User: The target is the ribosomal subunit interface protein from the Parcubacteria group.

Target sequence: MKIITKYTNFTSTPALDQYIEDKIGALEKYISKLVEKGVAEARVEVARTTKHHQKGDVYHVECNLQMPGKLLRGETEVSDVRVGIDEVKATMDLEIKKYMGRVRPQDSGGQKELRKLRGKE

Starting minibinder: QSEAEWDRNVYLYRKMGEYEEELERRGDEGRLREFYRLIMAAESIAELRRQFRELYRRHYGVDPLAQ

Structure prediction before any mutation:
Amino acid sequence: MKIITKYTNFTSTPALDQYIEDKIGALEKYISKLVEKGVAEARVEVARTTKHHQKGDVYHVECNLQMPGKLLRGETEVSDVRVGIDEVKATMDLEIKKYMGRVRPQDSGGQKELRKLRGKE
Amino acid sequence: QSEAEWDRNVYLYRKMGEYEEELERRGDEGRLREFYRLIMAAESIAELRRQFRELYRRHYGVDPLAQ
């Protein structure tokens, strides 16, 4: 999966670069066919904000994943960048599953609403 | 450079999303299924763009990307 990472007001490290590649790259398993076709692209930003806290810096972490018909997005503000990447990955995981459930419905065009026969008694 | 390319793809994908939302609103399951098949069958972004424009034109008689 193509991942473009941008750092704003922040100096990265090779360890952090690898952490992002590992965590966000793991999302590819859900969308491998779309990634293979080049129709999915992820952009990650890690930014030190100008917000002031008594206990240190606040970091903004976000991921935008372009998918056919939708831009999937997760974002958070954290005091620990790796925590932010974990949170964003979890959000993207859920968003990807929802998207894939819509574009690859099993043969039924959605739920067979076999109505539960609640009134049968 | 990928910035302009990103913006063009955002525009295409937004128009596709608008089309999907309209079909959902109308309950047009047949066209929704055709739309999703197009997404999963396309071999590239260029093919996806071309096929979406053809699909939309068949439905509405106009180009969805005329901007």
């Amino acid at each position: 999966m193509k991942i473009i990472t941008k750092y704003t007001n922040f100096t990265s490290t090779p360890a952090l670069d690898q952490y992002i590649e590992d965590k966000i790259g793991a999302l590819e398993k859900y969308i491998s066919k779309l990634v293979e076709k080049g129709v999915a692209e992820a952009r990650v930003e890690v930014a030190r904000t100008t917000k002031h806290h008594q206990k240190g810096d606040v970091y903004h972490v976000e991921c935008n994943l372009q998918m056919p018909g939708k831009l999937l997005r997760g974002e958070t503000e954290v005091s620990d960048v790796r925590v932010g990447i974990d949170e964003v990955k979890a959000t993207m995981d859920l968003e990807i599953k929802k998207y894939m459930g819509r574009v690859r419905p099993q043969d039924s065009g959605g739920q067979k609403e076999l109505r539960k026969l609640r009134g049968k008694e | 450079q990928s910035e302009a390319e990103w913006d063009r793809n955002v525009y295409l994908y937004r128009k596709m999303g608008e089309y999907e939302e309209e079909l959902e609103r109308r309950g047009d399951e047949g066209r929704l299924r055709e739309f999703y098949r197009l997404i999963m069958a396309a071999e590239s972004i260029a093919e996806l763009r071309r096929q979406f424009r053809e699909l939309y034109r068949r439905h509405y008689g106009v180009d969805p990307l005329a901007q």

Model: All structures and binding effects here are computed, not measured.

User: The first trial is F35Y, in binder helix 2, where Phe35 has no consistent contact with the target. Is it true that predicted binding is unaffected?

Model: No, it rises, and the edit is kept. Tyr35 grazes target Pro68 and Gly69, while binder Met16 gains packing against Pro68. The added hydroxyl may help the binder settle around this target loop.

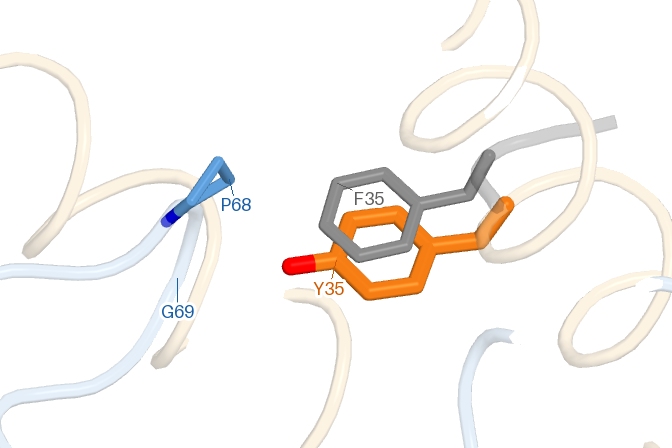
F35Y beside target Pro68 and Gly69, with the old side chain gray, the new one orange and target residues blue. Only one of the repeated predictions is pictured each time, with dashes for its possible hydrogen bonds; the text follows the consensus of the predictions, so the two can differ.

User: Binder Met40 rests against target Val103 and Pro105 and has a backbone hydrogen bond to Lys37. Does M40F improve binding, or is it a liability?

Model: It's a predicted liability, so Met40 stays. Phe40 keeps those contacts and adds target Leu34, Met100 and Arg104. Despite its wider reach, a rigid ring may fit less comfortably than flexible methionine.

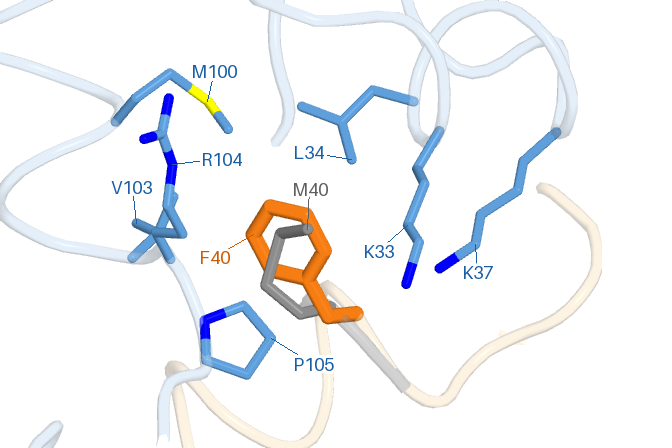
M40F among target Leu34, Lys37, Met100, Val103, Arg104 and Pro105.

User: Val10, in binder helix 1, only brushes target Gln66. Would V10A improve on the best design so far?

Model: Yes, a large predicted improvement, which carries forward. Ala10 still only brushes Gln66, so the contacts don't explain it. Alanine's greater preference for helices may contribute.

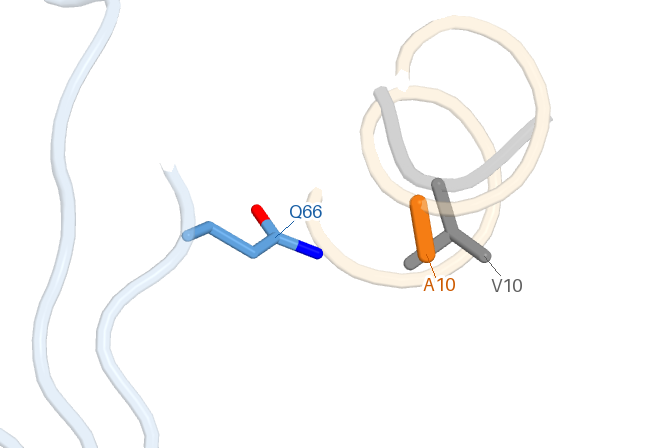
V10A beside target Gln66.

User: Next come E3S, Y36W and L48Y together. Binder Glu3 forms a salt bridge with target Arg43, binder Tyr36 lies against target Arg102 and Val103, and binder Leu48 meets target Pro68. Is this bad news for binding?

Model: Yes, the prediction worsens, and all three are dropped. Ser3 hardly reaches Arg43, Trp36 retains only Val103, and Tyr48 adds target Val39, as does binder Ile45. Lost packing or bulkier rings could be responsible, but no edit is isolated.

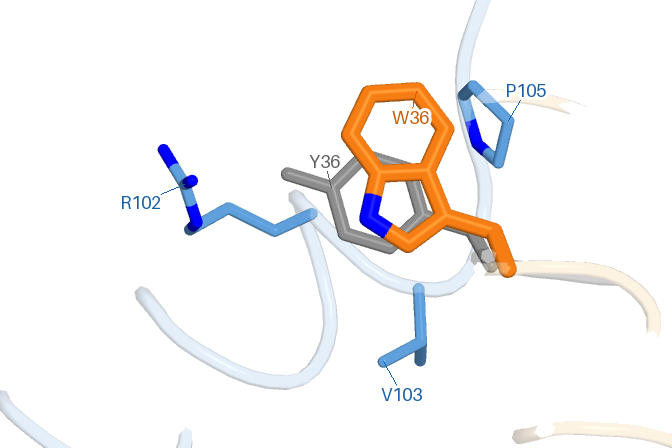
Y36W beside target Arg102, Val103 and Pro105.

User: Would E3A alone, replacing the binder's salt-bridge partner for target Arg43, leave binding unaffected?

Model: Yes, predicted binding is essentially unaffected, and Glu3 stays. Ala3 scarcely contacts Arg43, suggesting that the bridge contributes little.

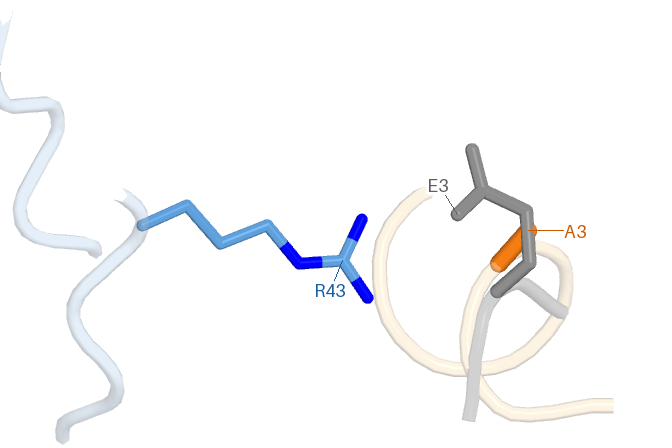
E3A beside target Arg43.

User: A41E, S44G and I45V span the loop between binder helices 2 and 3. All three old residues graze target Lys37, and the latter two also graze target Val39. Is the set an improvement or a liability?

Model: It improves predicted binding, and all three are kept. Glu41 still grazes Lys37, Gly44 hydrogen-bonds to it backbone to backbone, and Val45 sits against Val39. Binder Met40 also gains target Lys33. Glycine's flexibility may permit the backbone pairing, though the credit belongs to the set.

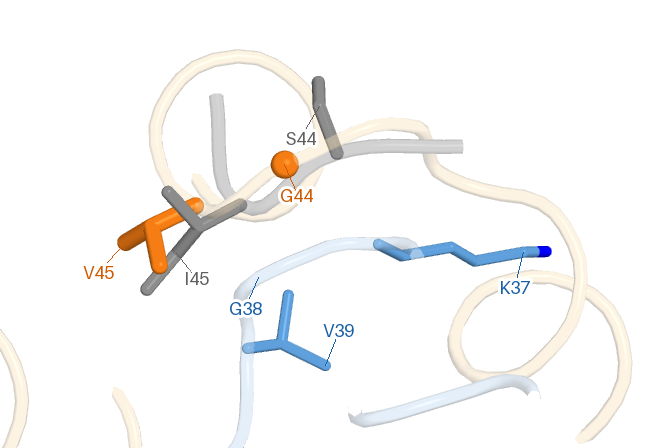
S44G and I45V beside target Lys37, Gly38 and Val39.

User: Ala42, in that binder loop, lightly touches target Lys37. Would switching to A42D be an improvement?

Model: No, a predicted setback, so Ala42 stays. Aspartate touches Lys37 just as lightly, forming no salt bridge, and binder Met40 loses its packing with target Lys33, Leu34 and Arg104. The charge may unsettle the loop and its surroundings.

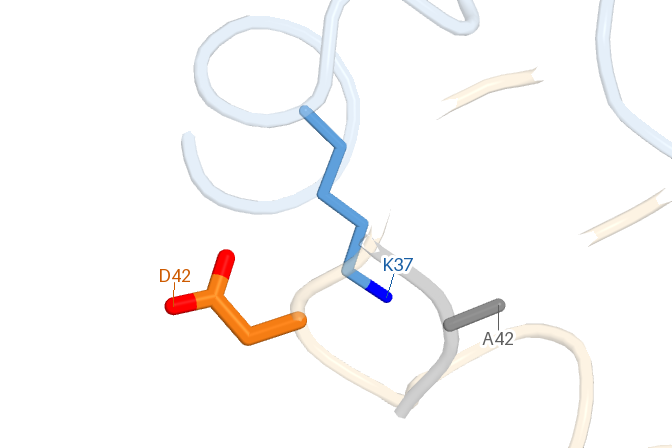
A42D beside target Lys37, with the old binder laid onto the new pose.

User: Now take A10G, Y13W and G44A. Binder Ala10 brushes target Gln66, and binder Gly44 bonds to target Lys37. Binder Tyr13 hydrogen-bonds to the backbone of target Val39 and lies across Gln66, Met67 and Pro68. Is this combination bad news?

Model: Yes, predicted binding falls, and none is kept. Gly10 still brushes Gln66, Trp13 adds target Gly69 but loses the Val39 bond, and Ala44 loses the Lys37 bond, though binder Ala42 gains one. Binder Met40 loses target Lys33, Leu34 and Arg104. The altered bonds or a helix loosened by glycine could each matter.

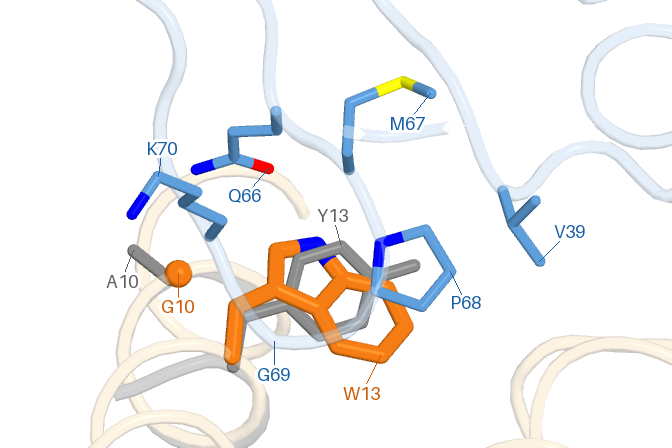
Y13W and A10G near target Val39 and Gln66 through Lys70.

User: Y13R alone replaces that same ring, which spans target Val39 and Gln66 through Pro68. Is it true that binding is unaffected?

Model: No, it is predicted to drop, so Tyr13 stays. Arg13 hydrogen-bonds to target Gln66 and lies along Gly69, Lys70 and Leu71, giving up Val39, Met67 and Pro68. Binder Ser2 and Ala10 gain backbone hydrogen bonds, but these apparently cannot replace tyrosine's ring and hydroxyl.

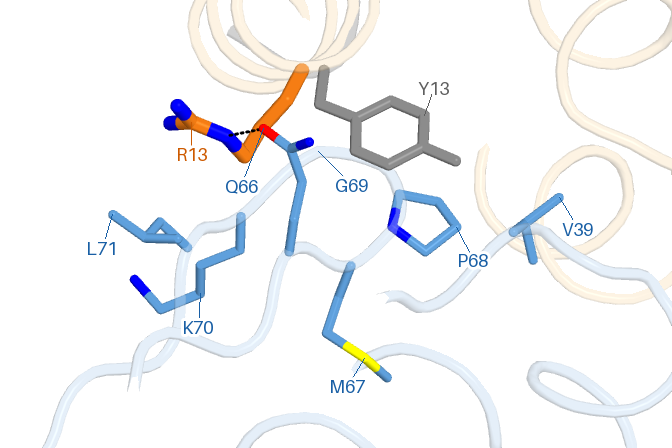
Y13R near target Val39 and Gln66 through Leu71.

User: E3K reverses the binder charge paired with target Arg43. Does it help or hurt?

Model: Neither; it's neutral in the prediction, and Glu3 stays. Lys3 only skims Arg43, again suggesting a dispensable bridge.

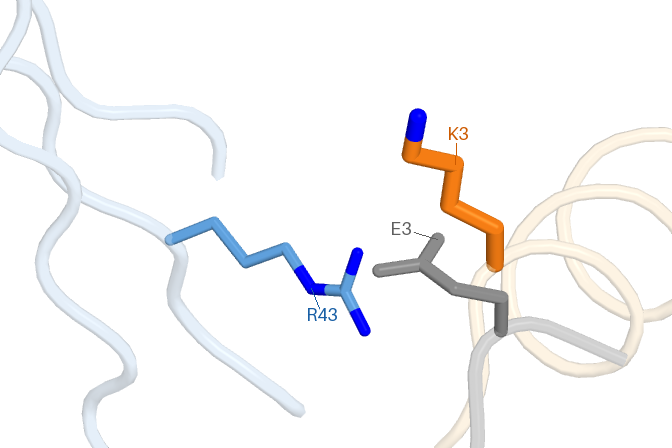
E3K beside target Arg43.

User: Binder Tyr35 grazes target Pro68 and Gly69. Would Y35E improve on the best design so far?

Model: No, a large predicted setback, and Tyr35 stays. The variant cannot be placed reliably on the target, so its contacts are unknown. The ring may support the binder's own packing in a way that charged glutamate cannot.

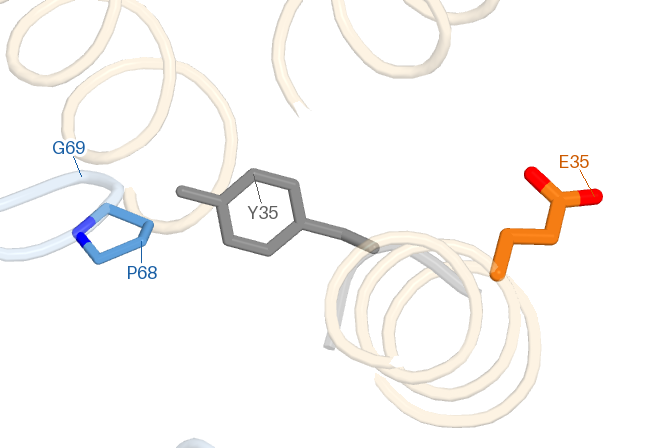
Y35E near target Pro68 and Gly69, with the variant laid onto the earlier design's pose.

User: Trp6, in binder helix 1, covers target strand residues Glu41, Arg43, Asn64 and Gln66, with a backbone hydrogen bond to Gln66. Is W6F bad news?

Model: Yes, very bad news for predicted binding, so Trp6 stays. Phe6 loses Asn64 while keeping the rest, and binder Glu3 loses its salt bridge. Since that bridge seems dispensable, the smaller ring's poorer coverage of the strands is the likelier cause.

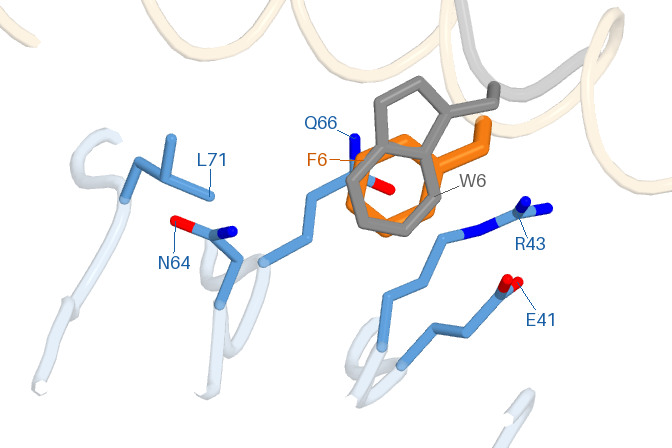
W6F against target Glu41, Arg43, Asn64, Gln66 and Leu71.

User: Glu24, in binder helix 1, just reaches target Arg102. Would E24L leave binding unaffected?

Model: Yes, essentially no change is predicted, and Glu24 stays. Leu24 makes no lasting target contact, but there was probably little to lose.

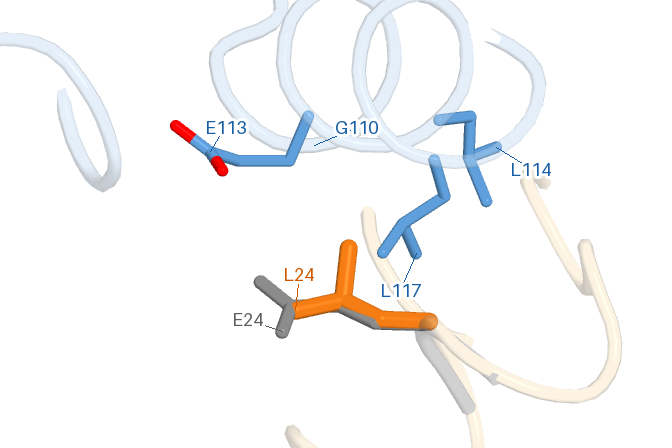
E24L with target Gly110, Glu113, Leu114 and Leu117, the old binder laid onto the new pose.

User: Met16, in binder helix 1, presses against target Pro68. Is M16V an improvement or a liability?

Model: A predicted liability, so Met16 stays. Val16 meets target Gly69 instead, and binder Met40 loses its backbone bond to target Lys37. Short, branched valine probably lacks the reach to cover the proline.

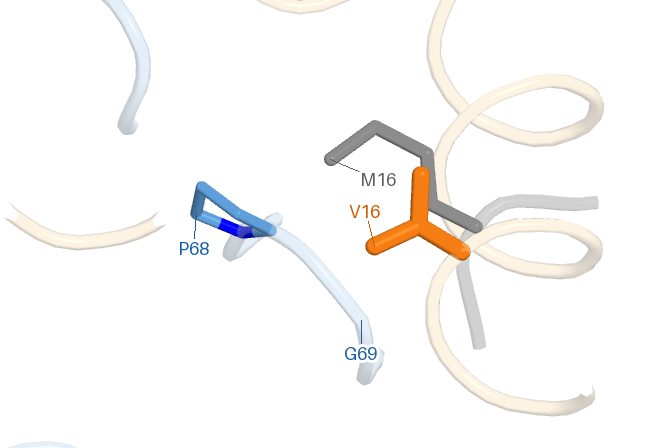
M16V beside target Pro68 and Gly69.

User: Would E24D, shortening the binder side chain that just reaches target Arg102, improve on the best design so far?

Model: No, it's predicted to be a lateral change and isn't kept. Asp24 forms a salt bridge with Arg102, while binder Met40 loses target Lys33. These changes may cancel, or both may matter little.

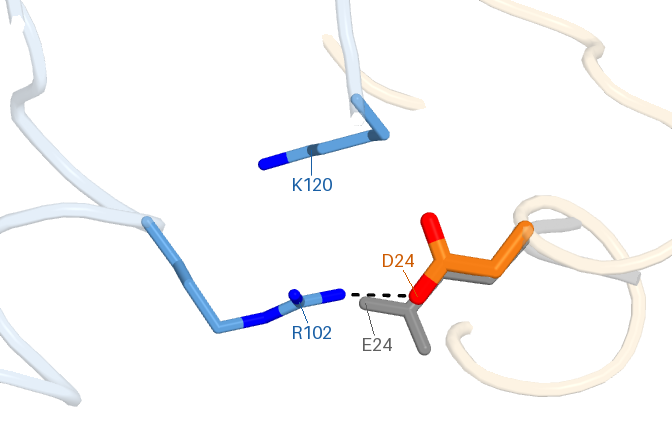
E24D with target Arg102 and Lys120.

User: E3Q removes the binder's charge from the salt bridge with target Arg43. Is that bad news?

Model: No, neither good nor bad for predicted binding, and Glu3 stays. Gln3 hydrogen-bonds to Arg43 instead, consistent with a position that needs no particular charge.

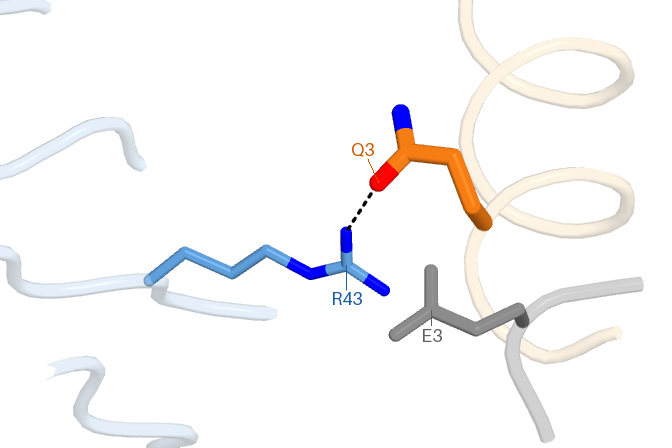
E3Q beside target Arg43.

User: Which design is best overall, and what does this target want?

Model: The best carries V10A, F35Y, A41E, S44G and I45V. It is predicted to bind far better than the start, with a confidently modelled interface.

Final sequence: QSEAEWDRNAYLYRKMGEYEEELERRGDEGRLREYYRLIMEAEGVAELRRQFRELYRRHYGVDPLAQ

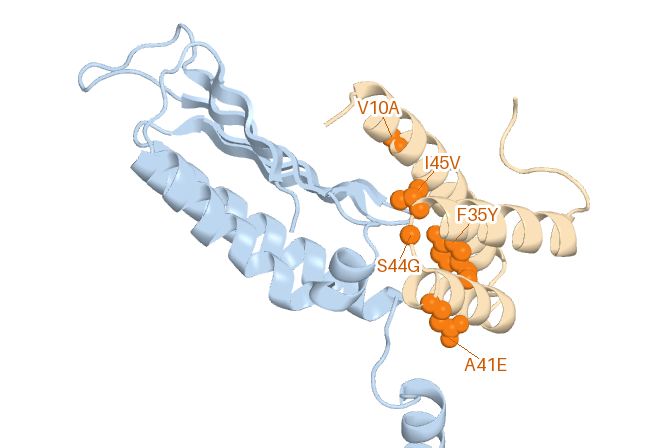
The final complex, with the target pale blue, the binder pale orange and side chains that differ from the start as orange spheres.

The predictions favor a large ring, binder Trp6, over the target's strands, and binder Tyr13 linking target Val39 to the Pro68 loop. They favor long, flexible methionines at binder position 16, against target Pro68, and at binder position 40, against target Lys33, Leu34 and Arg104. Binder Glu20, Tyr36, Ile39 and Leu48 also line the interface, but none is tested alone.

Light contact can still matter: the binder does best with small Ala10, aromatic Tyr35 and uncharged Ala42, while its Glu41, Gly44 and Val45 help as a set. Salt bridges from binder positions 3 and 24 offer little predicted benefit. In the binder, the predictions argue against shrinking Trp6 or Met16, putting arginine at 13 or phenylalanine at 40, and placing acidic side chains at 35 or 42.